# A minibinder against a MafI immunity protein

The starting design was an 88-residue minibinder that laid its first and fourth helices against a MafI family immunity protein from Pseudomonadota.

Target sequence: MSNFDVIESLFSELAIAAGSELSESERAEIQSFIDVGEYGVALETAVDIYAEEKKIPSAEVVTLIEKLALEMSMEPESVLRRFAA

Starting binder sequence: NNNNEGLSEEEKKQHERAIKIVEVYRDVLGEEFVEAFKKVLASPVEEIKKNLLKLKEELRKKFPKPVPPSPKGNGIMAAFAIIDFLAQ

Backbone model:
């Protein structure tokens, strides 16, 4: 079973690490899914924003997304591959 | 004026991302739902919220009970959350 407290903590760290890379609206969109407990959607939204806007994630952002994927039993490679595209 | 005249650029991007995520869950949600969702977002801007709420009601009729955590259940709950986000 996932540890939702760990996931919430990782998303808090992600919000800080990605703060200057994401717009206010982009951050609010991700947070809205976190707030309703849709962590998978929140992660997918974050990854899609980086890929669609061609943003280069910092190493810290990449690491946090890997940790989030693992906490949610998602394959980190499939998530990270979308970044590199 | 086209149907998107009342949407900001950020709202248009939110719609595009929502479609991408809904398509990720196509196998769970079904082709009929995915196509209906896209048609709703193509509605005149003043109709979108009403049509999203109608779509939510149809989804709730199909899945009236809380859905257990699973790959299938997660996709269903994601659809509800995406509709709620867009209908705000």
């Amino acid at each position: 079973m996932s540890n939702f407290d760990v996931i919430e903590s990782l998303f808090s760290e992600l919000a800080i690490a990605a703060g200057s890379e994401l717009s206010e609206s982009e951050r609010a969109e991700i947070q809205s899914f976190i707030d309703v407990g849709e962590y998978g959607v929140a992660l997918e939204t974050a990854v899609d924003i980086y890929a669609e806007e061609k943003k280069i994630p910092s190493a810290e952002v990449v690491t946090l997304i890997e940790k989030l994927a693992l906490e949610m039993s998602m394959e980190p490679e499939s998530v990270l591959r979308r970044f590199a595209a | 004026n086209n149907n998107n005249e009342g949407l900001s650029e950020e709202e248009k991007k939110q719609h595009e991302r929502a479609i991408k995520i809904v398509e990720v869950y196509r196998d769970v949600l079904g082709e009929e739902f995915v196509e209906a969702f896209k048609k709703v977002l193509a509605s005149p801007v003043e109709e979108i919220k009403k049509n999203l709420l109608k779509l939510k009601e149809e989804l709730r009729k199909k899945f009236p009970k809380p859905v257990p955590p699973s790959p299938k259940g997660n996709g269903i709950m994601a659809a509800f959350a995406i509709i709620d986000f867009l209908a705000q």

On the binder's first helix, Lys13 formed a salt bridge with the target's Glu53, Arg17 paired with Glu29 and Glu52, and Ile21 rested against Val41, Glu44 and Thr45. From the fourth helix, Ala81, Ile82 and Phe85 gathered around the target's Phe33.

Structures and binding changes alike came from a model's predictions, and none was measured. Each design was built on and compared with the best so far, which we'll call the reference.

## Across the two helices

The first design combined K20E, M77L and F85Y, and was expected to be a much weaker binder. The model could not place it confidently on the target. The binder's Lys20 had been near the target's Asp48 and Glu52, where a glutamate might be repelled. Met77 had only grazed the target's Glu38, while Phe85 had lain against Glu29, Ser32 and Phe33, possibly with little room for a hydroxyl. Any of these mutations could have contributed.

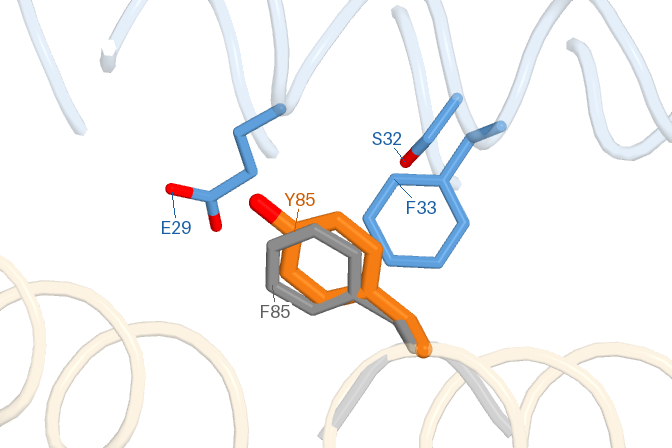
F85Y, laid onto the reference pose near target Glu29, Ser32 and Phe33, with the old side chain gray, the new one orange and target residues blue. Here and below, any dashes link polar atoms that lie close in one sampled model; the discussion ignores those that don't recur across predictions.

Together, E16D, R17K and K20L were predicted to impair binding severely, leaving no reliable pose. Aspartate kept the negative charge that binder position 16 held near the target's Glu52. Lysine shortened the side chain that had bridged to Glu29 and Glu52, and leucine removed a positive charge beside that acidic surface.

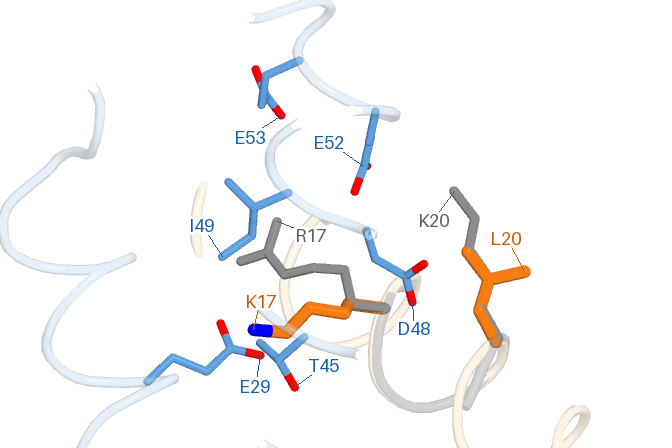
R17K and K20L, overlaid on the reference pose by target Glu29, Asp48, Ile49 and Glu52.

With E10H, A81F and F85N, the design was expected to be a far weaker binder, and its placement was uncertain. Histidine replaced a binder glutamate that had touched the target's Ser25 and sat near the like-charged Glu29. Meanwhile, position 81 gained bulk against the target's Phe33 and Glu38, and position 85 lost its ring. Crowding at one spot and a gap at the other were both plausible.

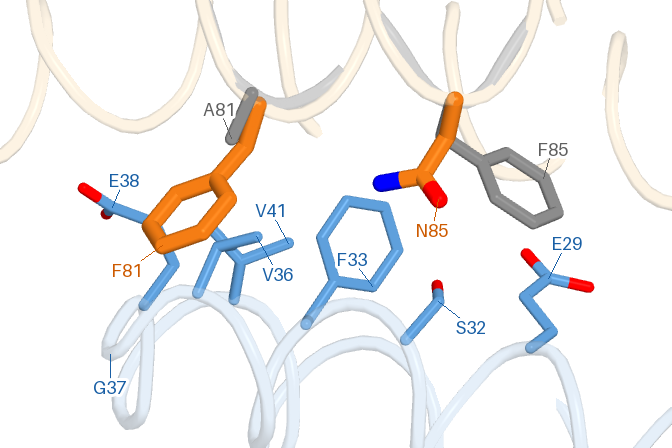
A81F and F85N, overlaid on the reference pose around target Ser32, Phe33 and Glu38.

Next came K13L, E16V and R17W, predicted to impair binding greatly. No dependable pose emerged. Valine removed a possible repulsion between the binder's Glu16 and the target's Glu52, but the other mutations took away the charges paired with the target's Glu53, Glu29 and Glu52. Hydrophobic side chains seemed a poor exchange on such an acidic face.

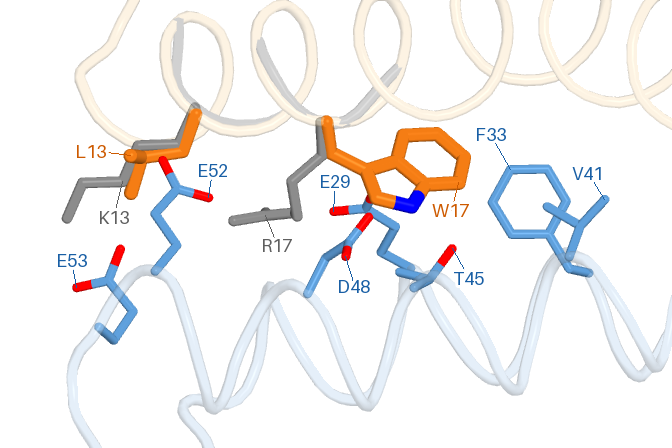
K13L and R17W, overlaid on the reference pose near target Glu29, Glu52 and Glu53.

A design carrying Q14L, K20E and F85M was expected to be a much weaker binder, again without a trustworthy placement. The binder's Gln14 had only brushed the target's Ser25 and Glu29. Glutamate at position 20 brought negative charge toward the target's Asp48 and Glu52, and flexible methionine replaced the flat ring beside Phe33. Their effects could not be separated.

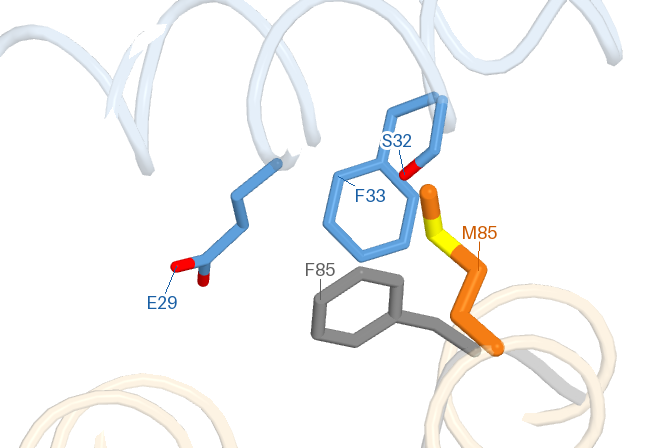
F85M, overlaid on the reference pose beside target Glu29, Ser32 and Phe33.

## Individual positions facing Glu38, Glu29 and Phe33

A78D on its own was predicted to impair binding. The binder's alanine had made light contact with the target's Glu38 and Val41, and with aspartate the pose became uncertain. A carboxylate probably suited neither the acidic neighbor nor the hydrophobic one.

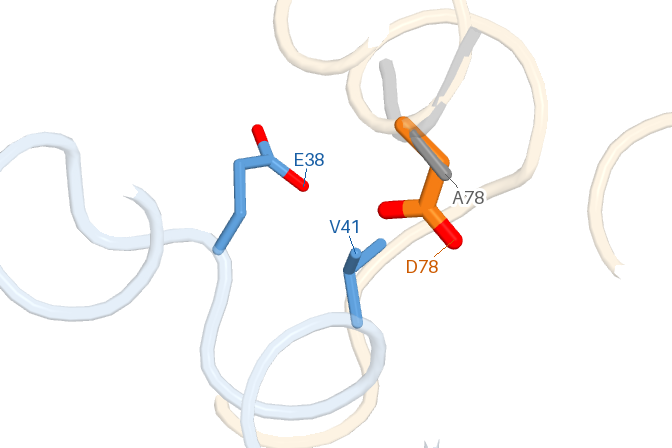
A78D beside target Glu38 and Val41.

The Q14E design was expected to be a weaker binder. Where the binder's glutamine had skimmed the target's Ser25 and Glu29, glutamate put a like charge close to Glu29. Since the two side chains are nearly the same shape, repulsion was the likely cost.

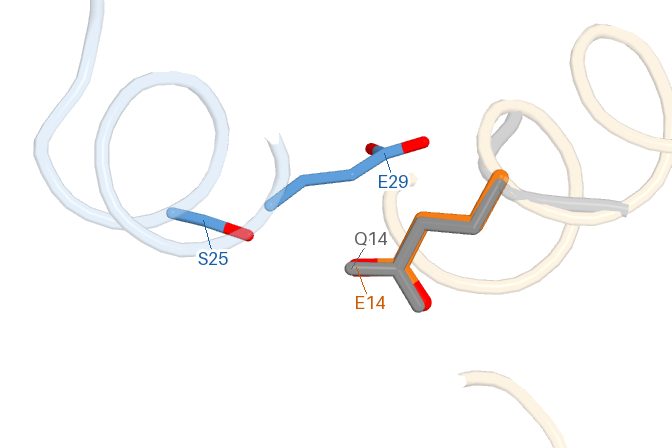
Q14E near target Ser25 and Glu29.

I82Y was predicted to impair binding sharply. The binder's isoleucine had nestled against the target's Phe33 and Val41, whereas the tyrosine design found no convincing pose. A longer ring with a polar tip may not have fitted that hydrophobic spot.

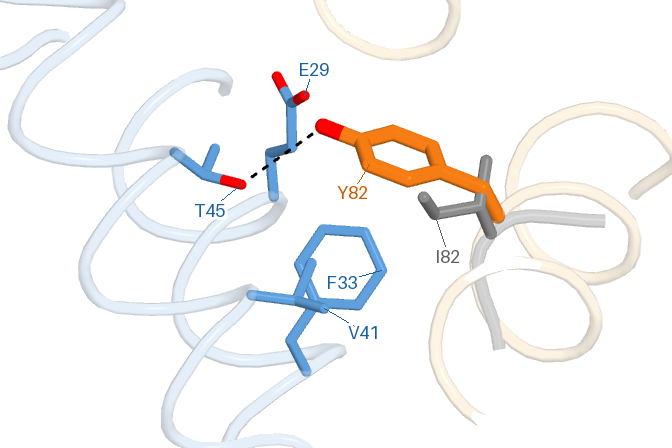
I82Y among target Glu29, Phe33, Val41 and Thr45.

With R17F alone, we got a design expected to be a far weaker binder, and one the model could not confidently dock. Besides its salt bridges, the binder's arginine had leaned on the target's Asp48 and Ile49. Phenylalanine could offer nonpolar surface, but no partner for the target's Glu29 or Glu52.

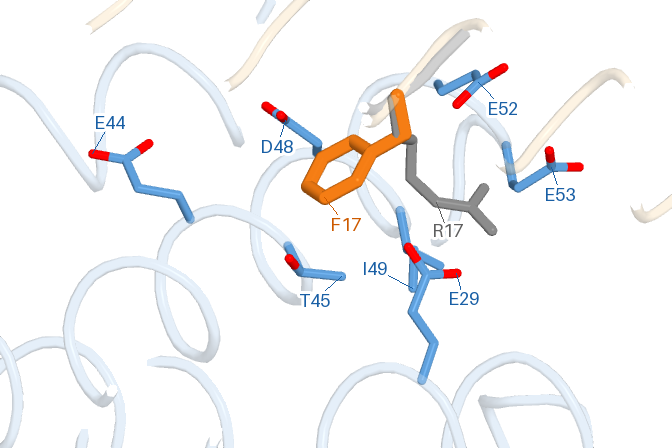
R17F, overlaid on the reference pose near target Glu29, Asp48, Ile49 and Glu52.

R17K, now by itself, was predicted to impair binding heavily, also with an unresolved pose. So positive charge was not enough at binder position 17. Arginine reaches farther than lysine and donates hydrogen bonds across a broad, flat group, which may have let it engage the target's Glu29 and Glu52 together.

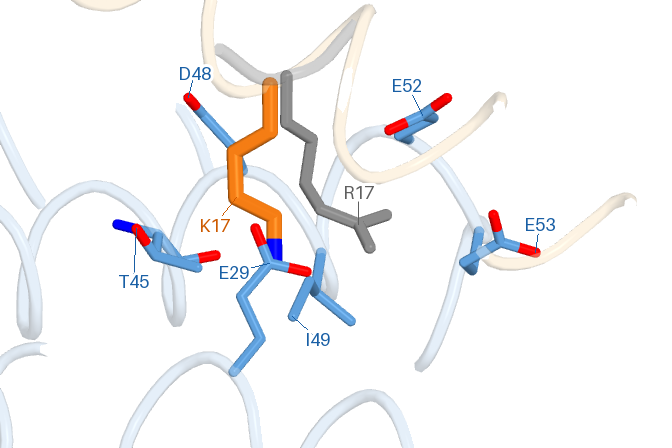
R17K, overlaid on the reference pose near target Glu29, Ile49 and Glu52.

## Along the Ser25 edge and the neighboring surface

Combining E10L, Q14K and A78Y gave a design expected to be a much weaker binder, with no reliable placement. Removing the binder's Glu10 and adding Lys14 might have suited the target's Glu29 electrostatically. But leucine could not hydrogen-bond near the target's Ser25, and tyrosine needed far more room than alanine beside Glu38 and Val41. The cause remained open.

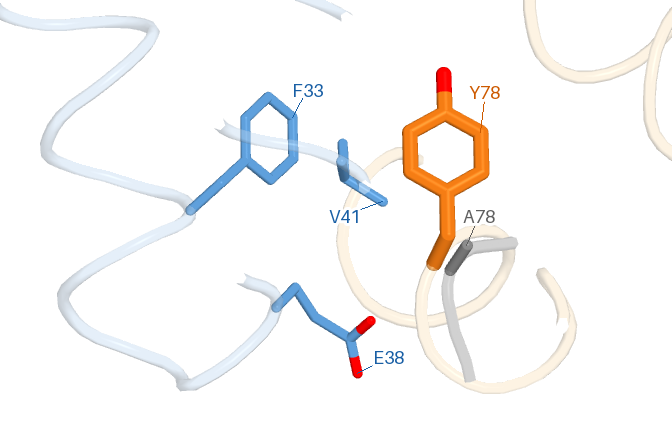
A78Y, overlaid on the reference pose by target Phe33, Glu38 and Val41.

Q14Y, R17M and K20F were jointly predicted to impair binding severely, and the pose was again in doubt. Rings replaced binder side chains that had lightly touched the target's Ser25, Glu29, Asp48 and Glu52, while methionine could not make arginine's salt bridges. That fitted the other replacements of Arg17, although this design did not isolate it.

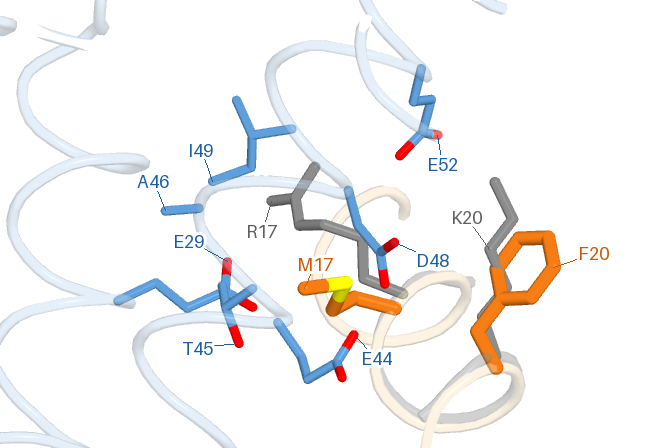
R17M and K20F, overlaid on the reference pose near target Glu29, Asp48 and Glu52.

## The Phe33 patch and the loop beside Glu38

F85L yielded a design expected to be a weaker binder. Leucine still met the target's Glu29 but no longer lay against Ser32 and Phe33. Elsewhere, the binder's Ile21 lost contact with the target's Glu44, and Ile82 with Val41. The broad ring had apparently helped seat the binder in a way the smaller side chain could not.

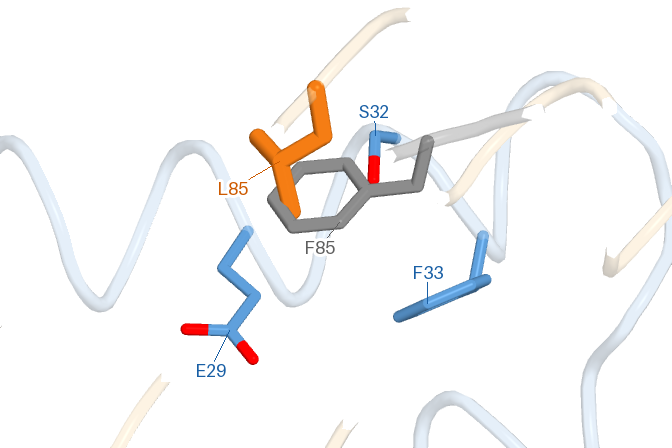
F85L beside target Glu29, Ser32 and Phe33.

N74S was predicted to improve binding greatly, and this design became the reference. Asparagine and serine at this binder loop position both merely grazed the target's Glu38, so the local contacts did not explain the gain.

The whole pose shifted, however. The binder's Glu10 gained a hydrogen bond to the target's Ser23, Ile21 reached Phe33, and Tyr25 settled against Val41. In exchange, the binder's Arg17 drew away from Asp48, Ile21 from Glu44, and Ala81 from Glu38. Serine may have favored a loop shape that seated the helices differently.

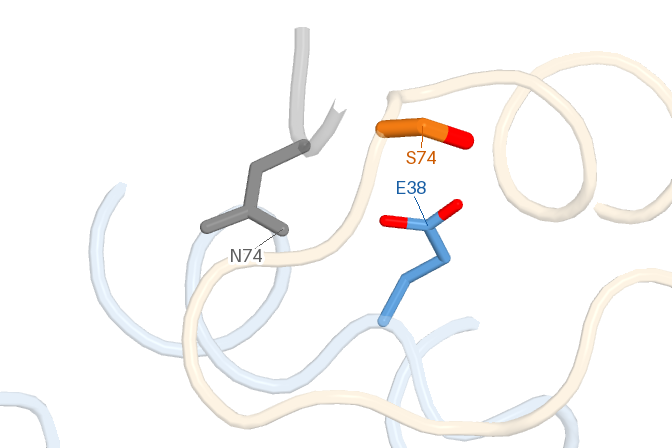
N74S next to target Glu38.

## The rim at Glu44 and Ser25

Adding V24K, K65V and V67P to the Ser74 reference produced a design expected to be a stronger binder, and all three mutations were carried forward. The binder's Val24 had made no lasting target contact, whereas lysine formed a salt bridge with the target's Glu44. Loop positions 65 and 67 had no persistent contact before or after.

Nearby, a backbone hydrogen bond to the target's Gly40 passed from the binder's Pro71 to Lys72, which also came to rest against the target's Met74. The salt bridge was an appealing explanation, but proline might also have stiffened the loop, and no design separated these effects.

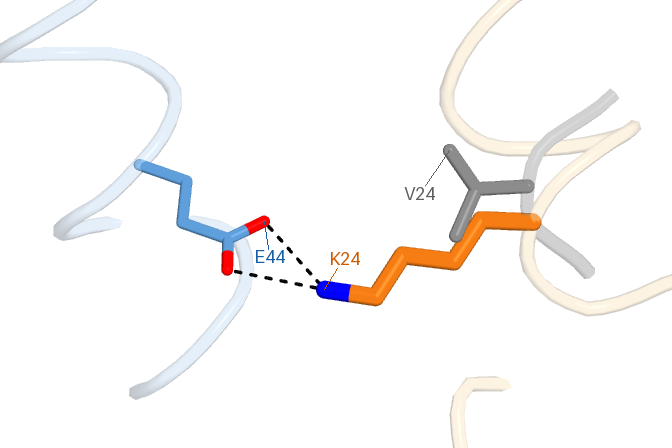
V24K beside target Glu44.

Q14E, tried on this new reference, was predicted to leave binding essentially unchanged and was not kept. The binder's Gln14 now hydrogen-bonded to the target's Ser25, and glutamate preserved that bond while bringing like charge near Glu29. Perhaps the bond to Ser25 made the charge easier to tolerate than it had been in the starting pose.

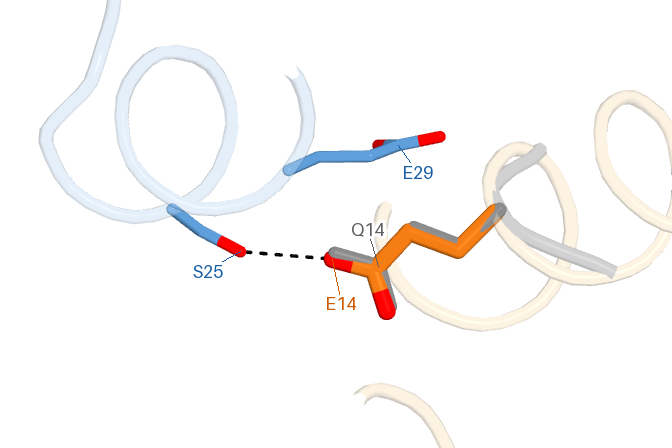
Q14E by target Ser25 and Glu29.

The design with E10I, Q14N and S70T was expected to be a far weaker binder. The binder's Glu10 had hydrogen-bonded to the target's Ser23 and Ser25, despite lying near Glu26, and isoleucine only brushed Ser25. Asn14 kept the bond to Ser25, while Thr70 lost serine's light contacts with the target's Phe4, Gly37 and Tyr39.

The binder's Ser74 gained a hydrogen bond to the target's Glu38, but Ile21 left Val41, Pro71 left Phe4, and Lys72 lost its backbone bond to Gly40. Either the lost polar anchor or a disturbed loop could have been responsible.

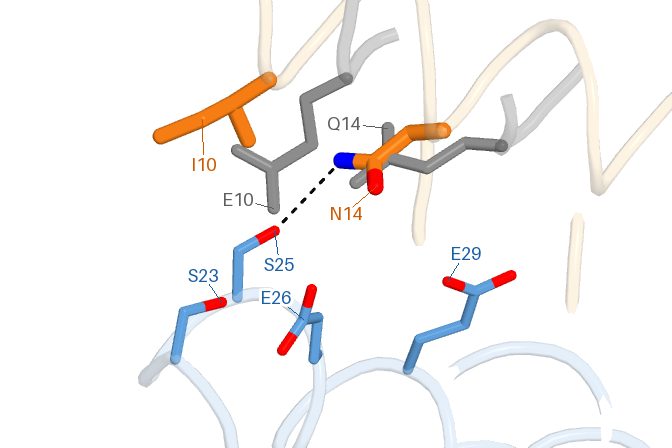
E10I and Q14N near target Ser23, Ser25, Glu26 and Glu29.

## The interface as a whole

The best design overall carried N74S, V24K, K65V and V67P. It was expected to be a much stronger binder than the starting design, and its modelled interface was confident.

Final binder sequence: NNNNEGLSEEEKKQHERAIKIVEKYRDVLGEEFVEAFKKVLASPVEEIKKNLLKLKEELRKKFPVPPPPSPKGSGIMAAFAIIDFLAQ

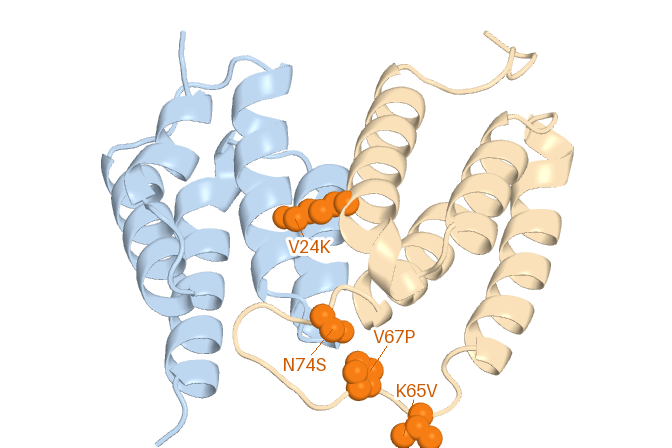
The final complex, with the target pale blue, the binder pale orange and side chains that differ from the start as orange spheres.

The predictions favored positive side chains facing the target's acidic surface: arginine specifically at binder position 17 for Glu29 and Glu52, with Lys13, Lys20 and Lys24 meeting Glu53, Glu52 and Glu44. At the edge, the binder's Glu10 and Gln14 supplied hydrogen bonds around the target's Ser23 and Ser25.

Around the target's Phe33 and Val41, they favored closely fitted nonpolar surface from the binder's Ile21, Tyr25, Ala78, Ala81 and Ile82, with phenylalanine retained at neighboring position 85. They also favored serine at binder position 74. In the final model, the binder's Pro69 and Pro71 covered the target's Phe4, the backbone of Lys72 bonded to Tyr39 and Gly40, and the backbone from Gly75 to Ala78 held Glu38.

The predictions argued against replacing the binder's Arg17, even with lysine, enlarging Ile82 to tyrosine, or shrinking Phe85 to leucine. Added negative charge near the target's Glu38 or Glu29 was at best neutral for modelled binding.